Minibinder variants against a SUKH-3 immunity protein

The starting design was a 79-residue minibinder that laid its second helix across the strands of its target, the SUKH-3 immunity protein of a Micrococcaceae toxin-antitoxin system. Its other helices and N-terminal loop touched the edges of that surface. All structures and outcomes here were computed, and none was measured.

Target sequence: MSETDLLLELNPTPGTVVKLVKKLVDEPWPRSDQERENLFARLGFISGGRYELENEESPHQMNELDICVGGQVLGSWDTYNRKFLGVTIHLYSTQESGAPAVQNGFNELRIQLTDLFGKPEHPWDNEETPPWIWEANGRTIITHFFNRRDSTVMLSVEGTALAAVAEADATSG

Starting design: MKKDKPRKNEFAEERSENAGEAFEALKKQIEEAEKKGVKFSWQVVRQLLAYALFLALRNPEITEEKVKELFSKIDSLGR

The predicted pose of the binder on its target:
């Protein structure tokens, strides 16, 4: 089976994911709950309530999100200090570590995101599979291939300004 | 696309053994990073937190207490 055939078996396809990321980068970034809900409506997303696995006092909260594409996709819309931070999605869950189709799908995502947004920022400097990071139009795009006992791809699109505030807060203590 | 495929009960009832094993492997890797003094950017910390959350959603044996414990360890590695 060719690498192209393997990519066509992924649901959602890498191309579908990249088109969604492009929309998240191009759309006006919401600055209120109403603008966020309007954005989600335009994208066909369905938002839900907070996941109750975090301390309510945490400045970072994850909330249920269905991005309404095919396949087994888990999602969240995230806030920092009650402001919209971005979205995170979990793709291509399998029961096989290092699954070739998922690894090829991750590579295709990386290539297409690089074609759209330019050279990614330097990978994180450890020996594990590092994340790949782009900044475009005030958004930060992060993707990471996880291959513990499963093979999966995580992808986030965040507002760069609020993400930088969260980073500064964490390093300052 | 219609919203006629509820996922919350299906994920809770379809235990993924690989998700449980991946969670323990992640915990071990975080503990090793902690011992080596490895630090992560906060963007990476958030991705690790989301990954741990999504593993917990796929395996109900990963309790709220286990998730909160791992979250604390991951947070400590932020730079």
């Amino acid at each position: 089976m060719s690498e192209t055939d393997l990519l066509l078996e992924l649901n959602p396809t890498p191309g579908t994911v990249v088109k969604l990321v492009k929309k998240l980068v191009d759309e006006p970034w919401p600055r209120s709950d109403q603008e966020r809900e309007n954005l989600f409506a335009r994208l066909g997303f369905i938002s839900g309530g907070r996941y109750e696995l975090e301390n309510e006092e945490s400045p970072h909260q994850m909330n249920e999100l269905d991005i309404c594409v095919g396949g087994q996709v888990l999602g969240s819309w995230d806030t920092y200090n009650r402001k919209f931070l971005g979205v995170t999605i979990h793709l291509y869950s399998t029961q096989e570590s290092g699954a070739p189709a998922v690894q090829n799908g991750f590579n295709e995502l990386r290539i297409q995101l690089t074609d759209l947004f330019g050279k990614p920022e330097h990978p994180w400097d450890n020996e594990e599979t590092p994340p790949w990071i782009w900044e475009a139009n005030g958004r930060t795009i992060i993707t990471h291939f996880f291959n513990r006992r499963d093979s999966t791809v995580m992808l986030s699109v965040e507002g760069t300004a609020l993400a930088a505030v969260a980073e500064a807060d964490a390093t300052s203590g | 696309m219609k919203k006629d495929k509820p996922r919350k009960n299906e994920f809770a009832e379809e235990r993924s053994e690989n998700a449980g094993e991946a969670f323990e492997a992640l915990k071990k890797q975080i503990e090793e990073a902690e011992k080596k003094g490895v630090k992560f950017s906060w963007q990476v910390v958030r991705q690790l937190l989301a990954y741990a959350l999504f593993l917990a959603l796929r395996n109900p044996e990963i309790t709220e207490e286990k998730v909160k414990e791992l979250f604390s360890k991951i947070d400590s590695l932020g730079r």

On helix 2, binder R46 formed a salt bridge with target E158, Q47 hydrogen-bonded to target S156, and Y51, L53 and F54 covered largely hydrophobic patches. Both chains have a Y51 and an L53. Below, mutations and unlabelled residues belong to the binder, and the template is the best design so far.

The first design was R46K+L48I+L49F. Besides its salt bridge, R46 had rested on target H60 and L85; L48 had touched target F146, and L49 had grazed target M62. The predicted effect was strongly negative. No reliable pose emerged, so the cause was unclear, though lysine may have replaced arginine poorly.

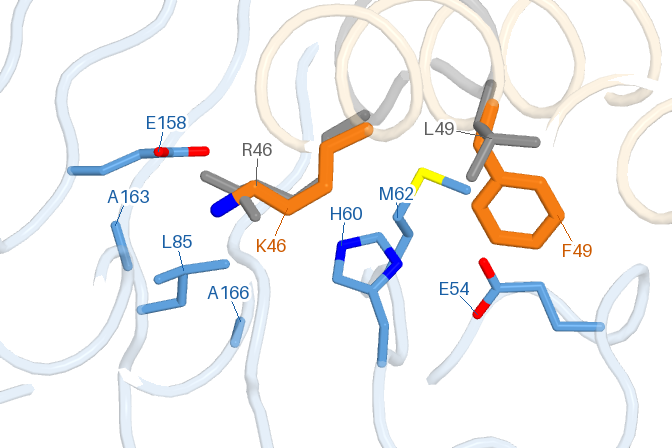
R46K and L49F overlaid on the earlier pose near target H60, M62 and E158, with old side chains gray, new ones orange and target residues blue. Here and below, any dashes link polar atoms that lie close in one sampled model; the discussion ignores those that don't recur across predictions.

W42A removed a large ring that had lain against target E167 and A170. It was predicted to stabilize the complex greatly and became the template. A42 kept the backbone hydrogen bond to target E167 and touched target A166, while Q43 gained its own backbone bond to target E167. The smaller side chain probably let helix 2 settle better against this target helix.

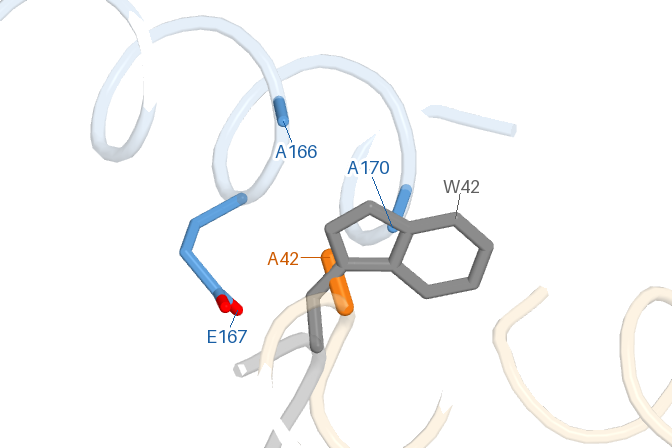
W42A beside target A166, E167 and A170.

In Q47S+L53S, Q47 had contacted target I142, H144 and S156, and L53 had sat against target Y51, L53 and M62. The pair had a large negative predicted effect. S47 reached only target H144, and S53 lost target Y51. Serine was probably too short at one or both sites.

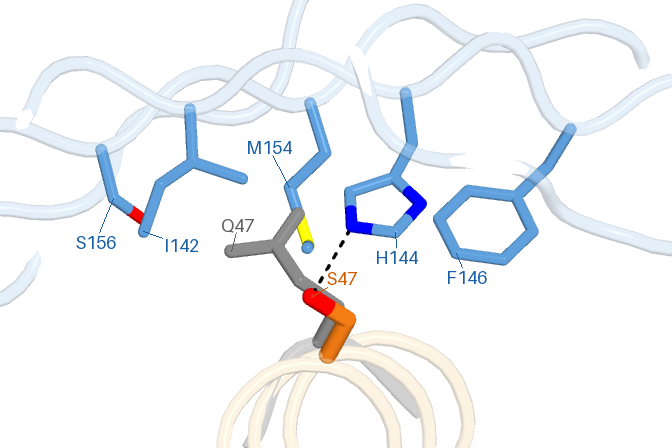
Q47S near target I142, H144 and S156.

F11S+A12K altered the N-terminal loop, where F11 had touched target Q72, V73, L74 and S93, and A12 had brushed target L74. The predicted effect was neutral, and the template stayed. The pose moved and neither new residue held a contact, suggesting that these loop contacts were dispensable.

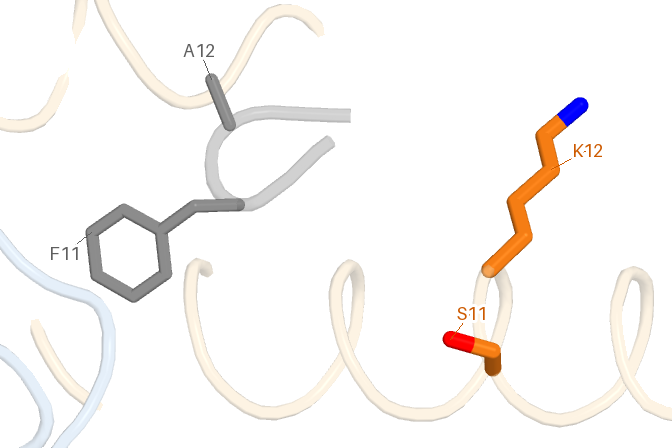
F11S and A12K, with the old binder overlaid on the new pose.

D4Q+L53G replaced D4, which had touched target I46, and the leucine on target Y51, L53 and M62. It was predicted to destabilize the complex severely. The binder shifted, Q4 held no contact and G53 only grazed target Y51. Glycine likely cost both hydrophobic packing and helix stability.

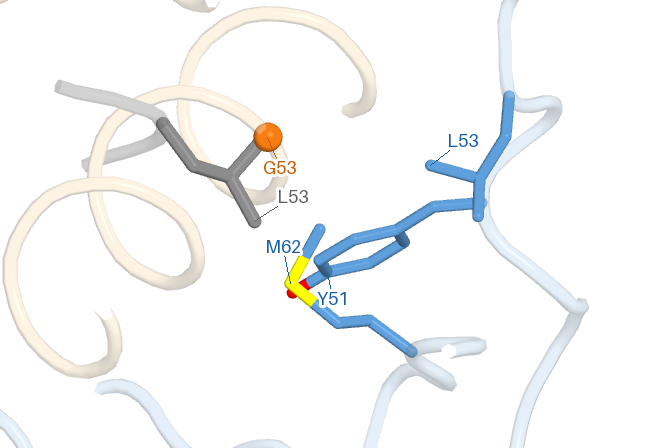
L53G near target Y51, L53 and M62.

Before N9H+A50P+L55F, N9 had bonded to the backbone of target V73, A50 had touched target M154, and L55 had skimmed target D150. The predicted effect was strongly negative. In a shifted pose, P50 met target M62 while H9 and F55 lacked steady partners. Proline may have distorted the central helix.

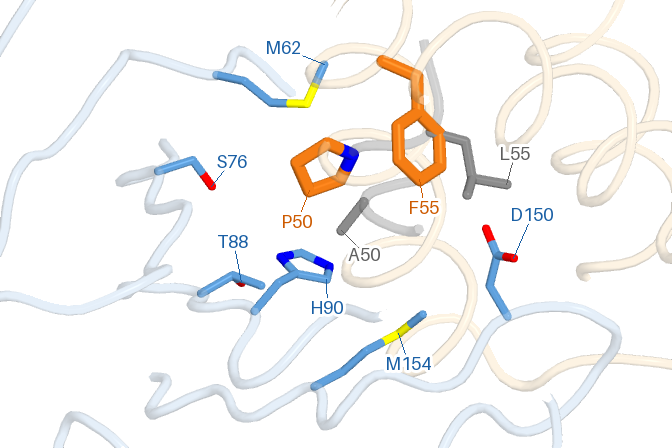
A50P and L55F near target M62, D150 and M154.

F54N+K68Y changed a ring lying on target L74, H90 and S93 and a lysine just reaching target L53 and E54. This design was predicted to destabilize the complex. The pose shifted, with N54 still on target L74 and H90 and Y68 on target Y51 and E52. The tyrosine's contacts perhaps could not repay the loss of the central ring.

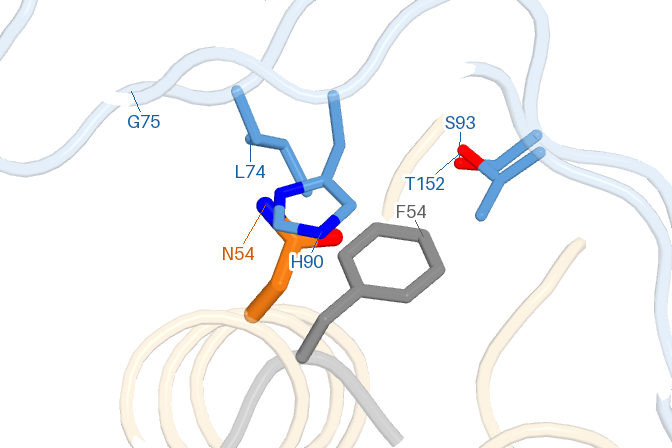
F54N near target L74, H90 and S93.

In P6D+Y51F+L53Y, P6 had touched target I46, S47 and G48, Y51 had met target F146, R148 and T152, and L53 had occupied its patch around target M62. A large negative effect was predicted. Without a dependable pose, crowding by the bulkier Y53 was only one possible explanation.

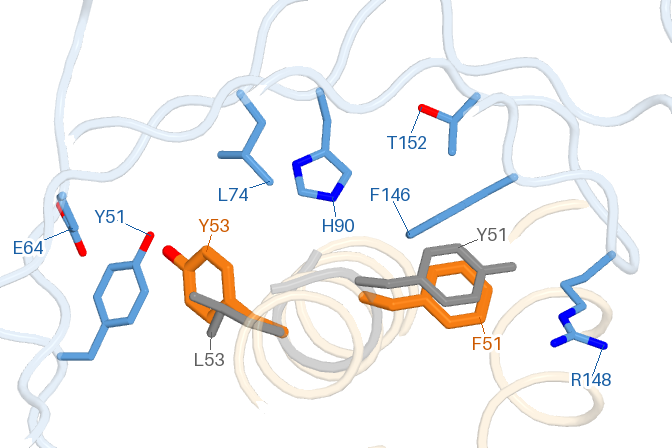
Y51F and L53Y near target Y51, F146 and R148.

D4R+L49H changed the loop residue on target I46 and a leucine grazing target H60 and M62. The predicted effect was positive, and both mutations entered the template. Their own contacts stayed much the same and did not explain the gain. Elsewhere, F54 picked up target G75 and M154, hinting at better seating of helix 2.

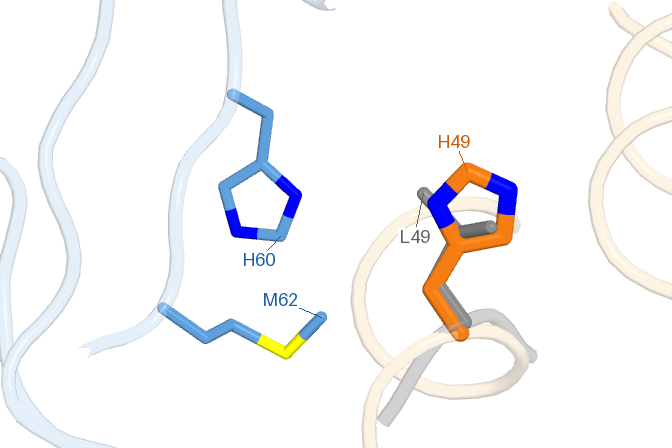
L49H beside target H60 and M62.

E10K reversed the charge of a loop residue that had scarcely reached target Q72. Predicted stability was essentially unchanged, and the mutation was not kept. K10 found no lasting partner, so charge here probably mattered little.

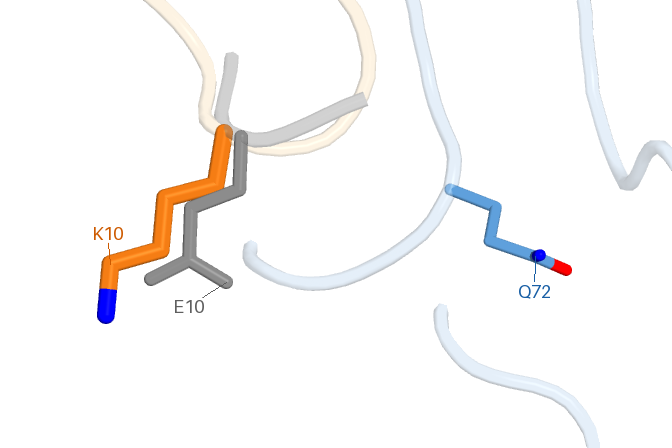
E10K near target Q72.

A50F+F54L altered an alanine lightly touching target M62, T88 and M154 and the ring on target Y51, L74, G75, H90 and M154. Together they were predicted to destabilize the complex. F50 spread widely over the strands, but L54 kept only target L74 and H90, and Q47 lost its hydrogen bond to target H144. The new ring may have disturbed its neighbours without making up for F54.

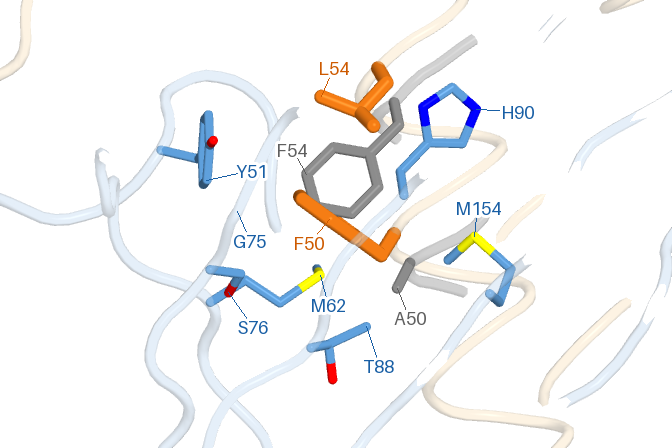
A50F and F54L near target M62, T88, H90 and M154.

L48F+A50L enlarged the leucine on target F146 and the same alanine near target M154. The predicted effect was strongly negative. No trustworthy pose was obtained, but either larger side chain might have held helix 2 off the strands.

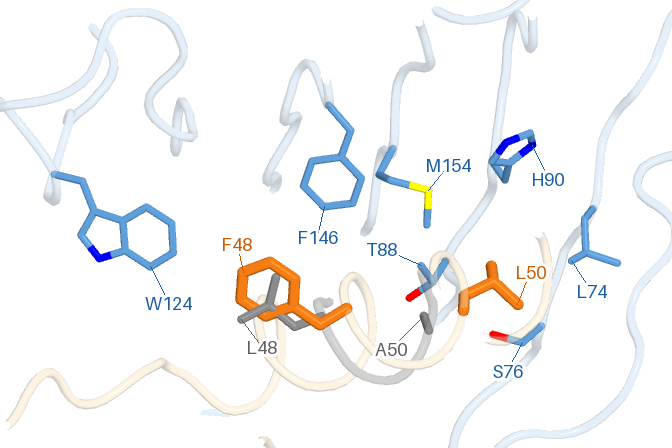
L48F and A50L near target W124, F146 and M154.

In Q29R+A42M+L53P, Q29 had contacted target T129 and R148, A42 target E167, and L53 target Y51, L53 and M62. The trio was predicted to destabilize the complex greatly. The binder could not be placed reliably; a helix-breaking proline and renewed bulk at position 42 were both plausible causes.

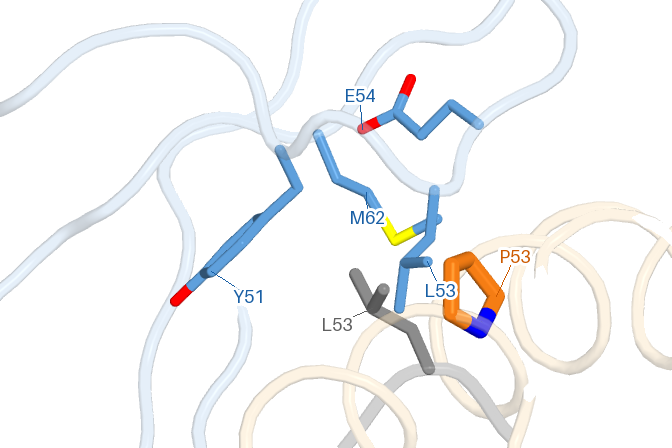
L53P overlaid on the earlier pose near target Y51, L53 and M62.

R4D+R7L+V44Q changed R4 on target I46, R7 with its salt bridge to target D66, and V44, which had grazed target P131, I142 and H144. The design was predicted to stabilize the complex and became the template. In a new pose, D4 held no contact, L7 met target L53, and Q44 hydrogen-bonded to target E127. H49 also gained a bond to target E54. These contacts may have outweighed the loop's old ones, though no mutation could be credited alone.

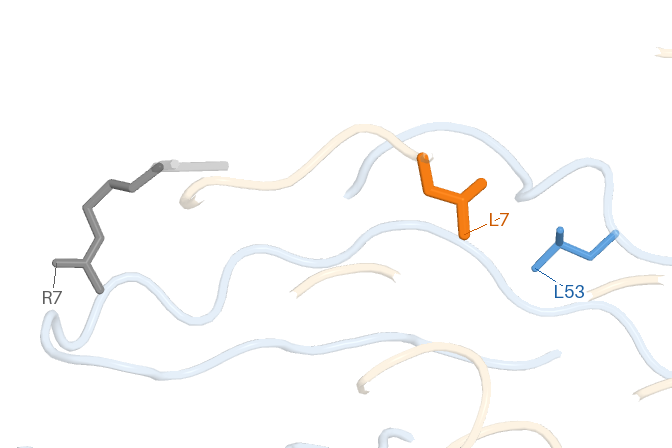
R7L beside target L53, with the old binder overlaid on the new pose.

Before K2Y+H49N+R58S, K2 had lacked a steady partner, H49 had contacted target E54 and M62, and R58 had hydrogen-bonded to target Q72, H90 and S93. The predicted effect was negative. Y2 merely brushed target E64 and N49 target M62, while S58 held nothing. The lost hydrogen bonds were the likely cost.

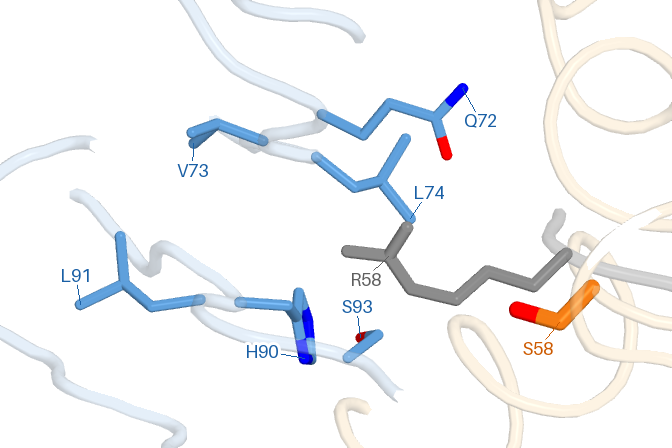
R58S near target Q72, L74, H90 and S93.

A22D+R46H+L55Y replaced the arginine paired with target E158 and two residues that had skimmed target D150. It was predicted to destabilize the complex severely. The pose moved, H46 bonded to target D78, Y55 touched target F146, and D22 gained backbone bonds but sat near the like-charged target D150. That repulsion and the missing salt bridge probably contributed.

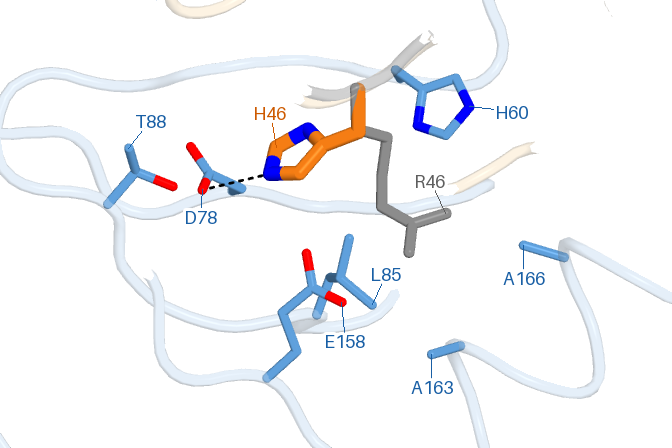
R46H near target D78, L85 and E158.

In Q29R+Q44P+V67I, Q29 had contacted target E128 and R148, Q44 target E127, and V67 target L53. A negative effect was predicted. R29 formed a salt bridge with target E128 but lay near the positive target R148, and I67 kept the valine's partner. P44 lost contact and Q47 let go of target H144, so charge repulsion or a disturbed helix could have been responsible.

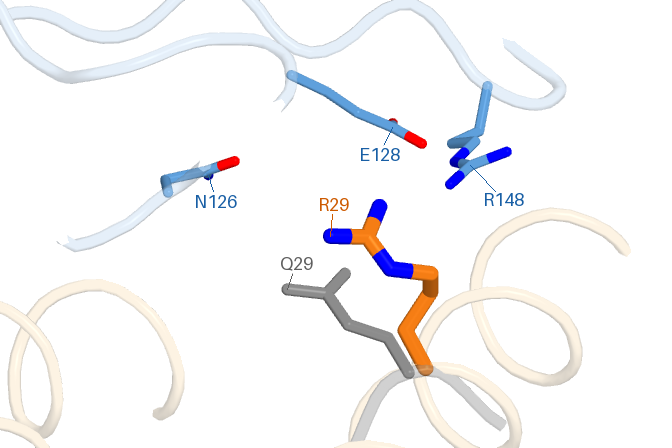
Q29R near target N126, E128 and R148.

R79S shortened the C-terminal residue, which had only brushed target A170 and G173. The predicted effect was neutral, leaving the template in place. S79 lightly touched target A170 and T171, consistent with a marginal position.

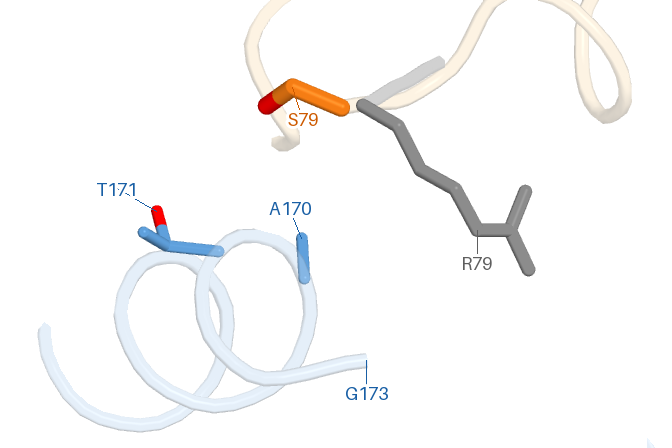
R79S near target A170, T171 and G173.

The best design overall carried R7L+W42A+V44Q+L49H, which together were predicted to stabilize the complex greatly relative to the start.

Final design: MKKDKPLKNEFAEERSENAGEAFEALKKQIEEAEKKGVKFSAQQVRQLHAYALFLALRNPEITEEKVKELFSKIDSLGR

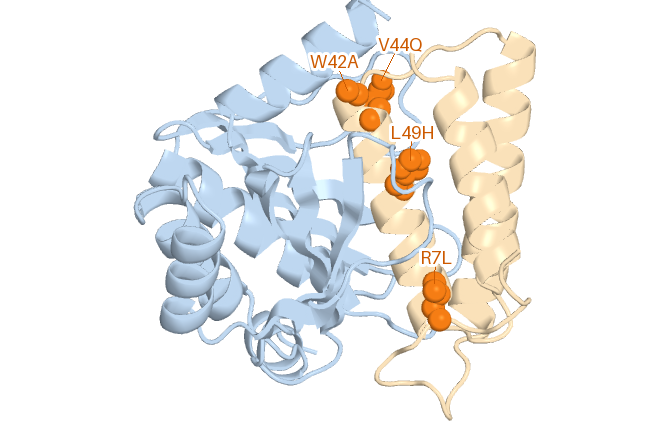
The final complex, with the target pale blue, the binder pale orange and side chains that differ from the start as orange spheres.

The predictions favored an unbroken helix 2 lying close against the target's strands. Its hydrophobic centre used L53 on target Y51 and M62, F54 on target L74, H90 and M154, and Y51 on target F146. Alanine suited positions 42 and 50, although only W42A was isolated as a single mutation; the other preferences were inferred from combinations and contacts.

Around that centre, the models favored polar side chains long enough to reach their partners: R46 to target E158, Q47 to target H144 and S156, R58 to target H90 and S93, Q44 to target E127, and H49 to target E54. Loop positions 10 to 12 and 79 tolerated the mutations tried. The predictions argued against proline or glycine in helix 2, bulk at 42 or 50, replacing the leucine at 53, smaller side chains at 46, 47, 54 or 58, and like charges beside target R148 or D150.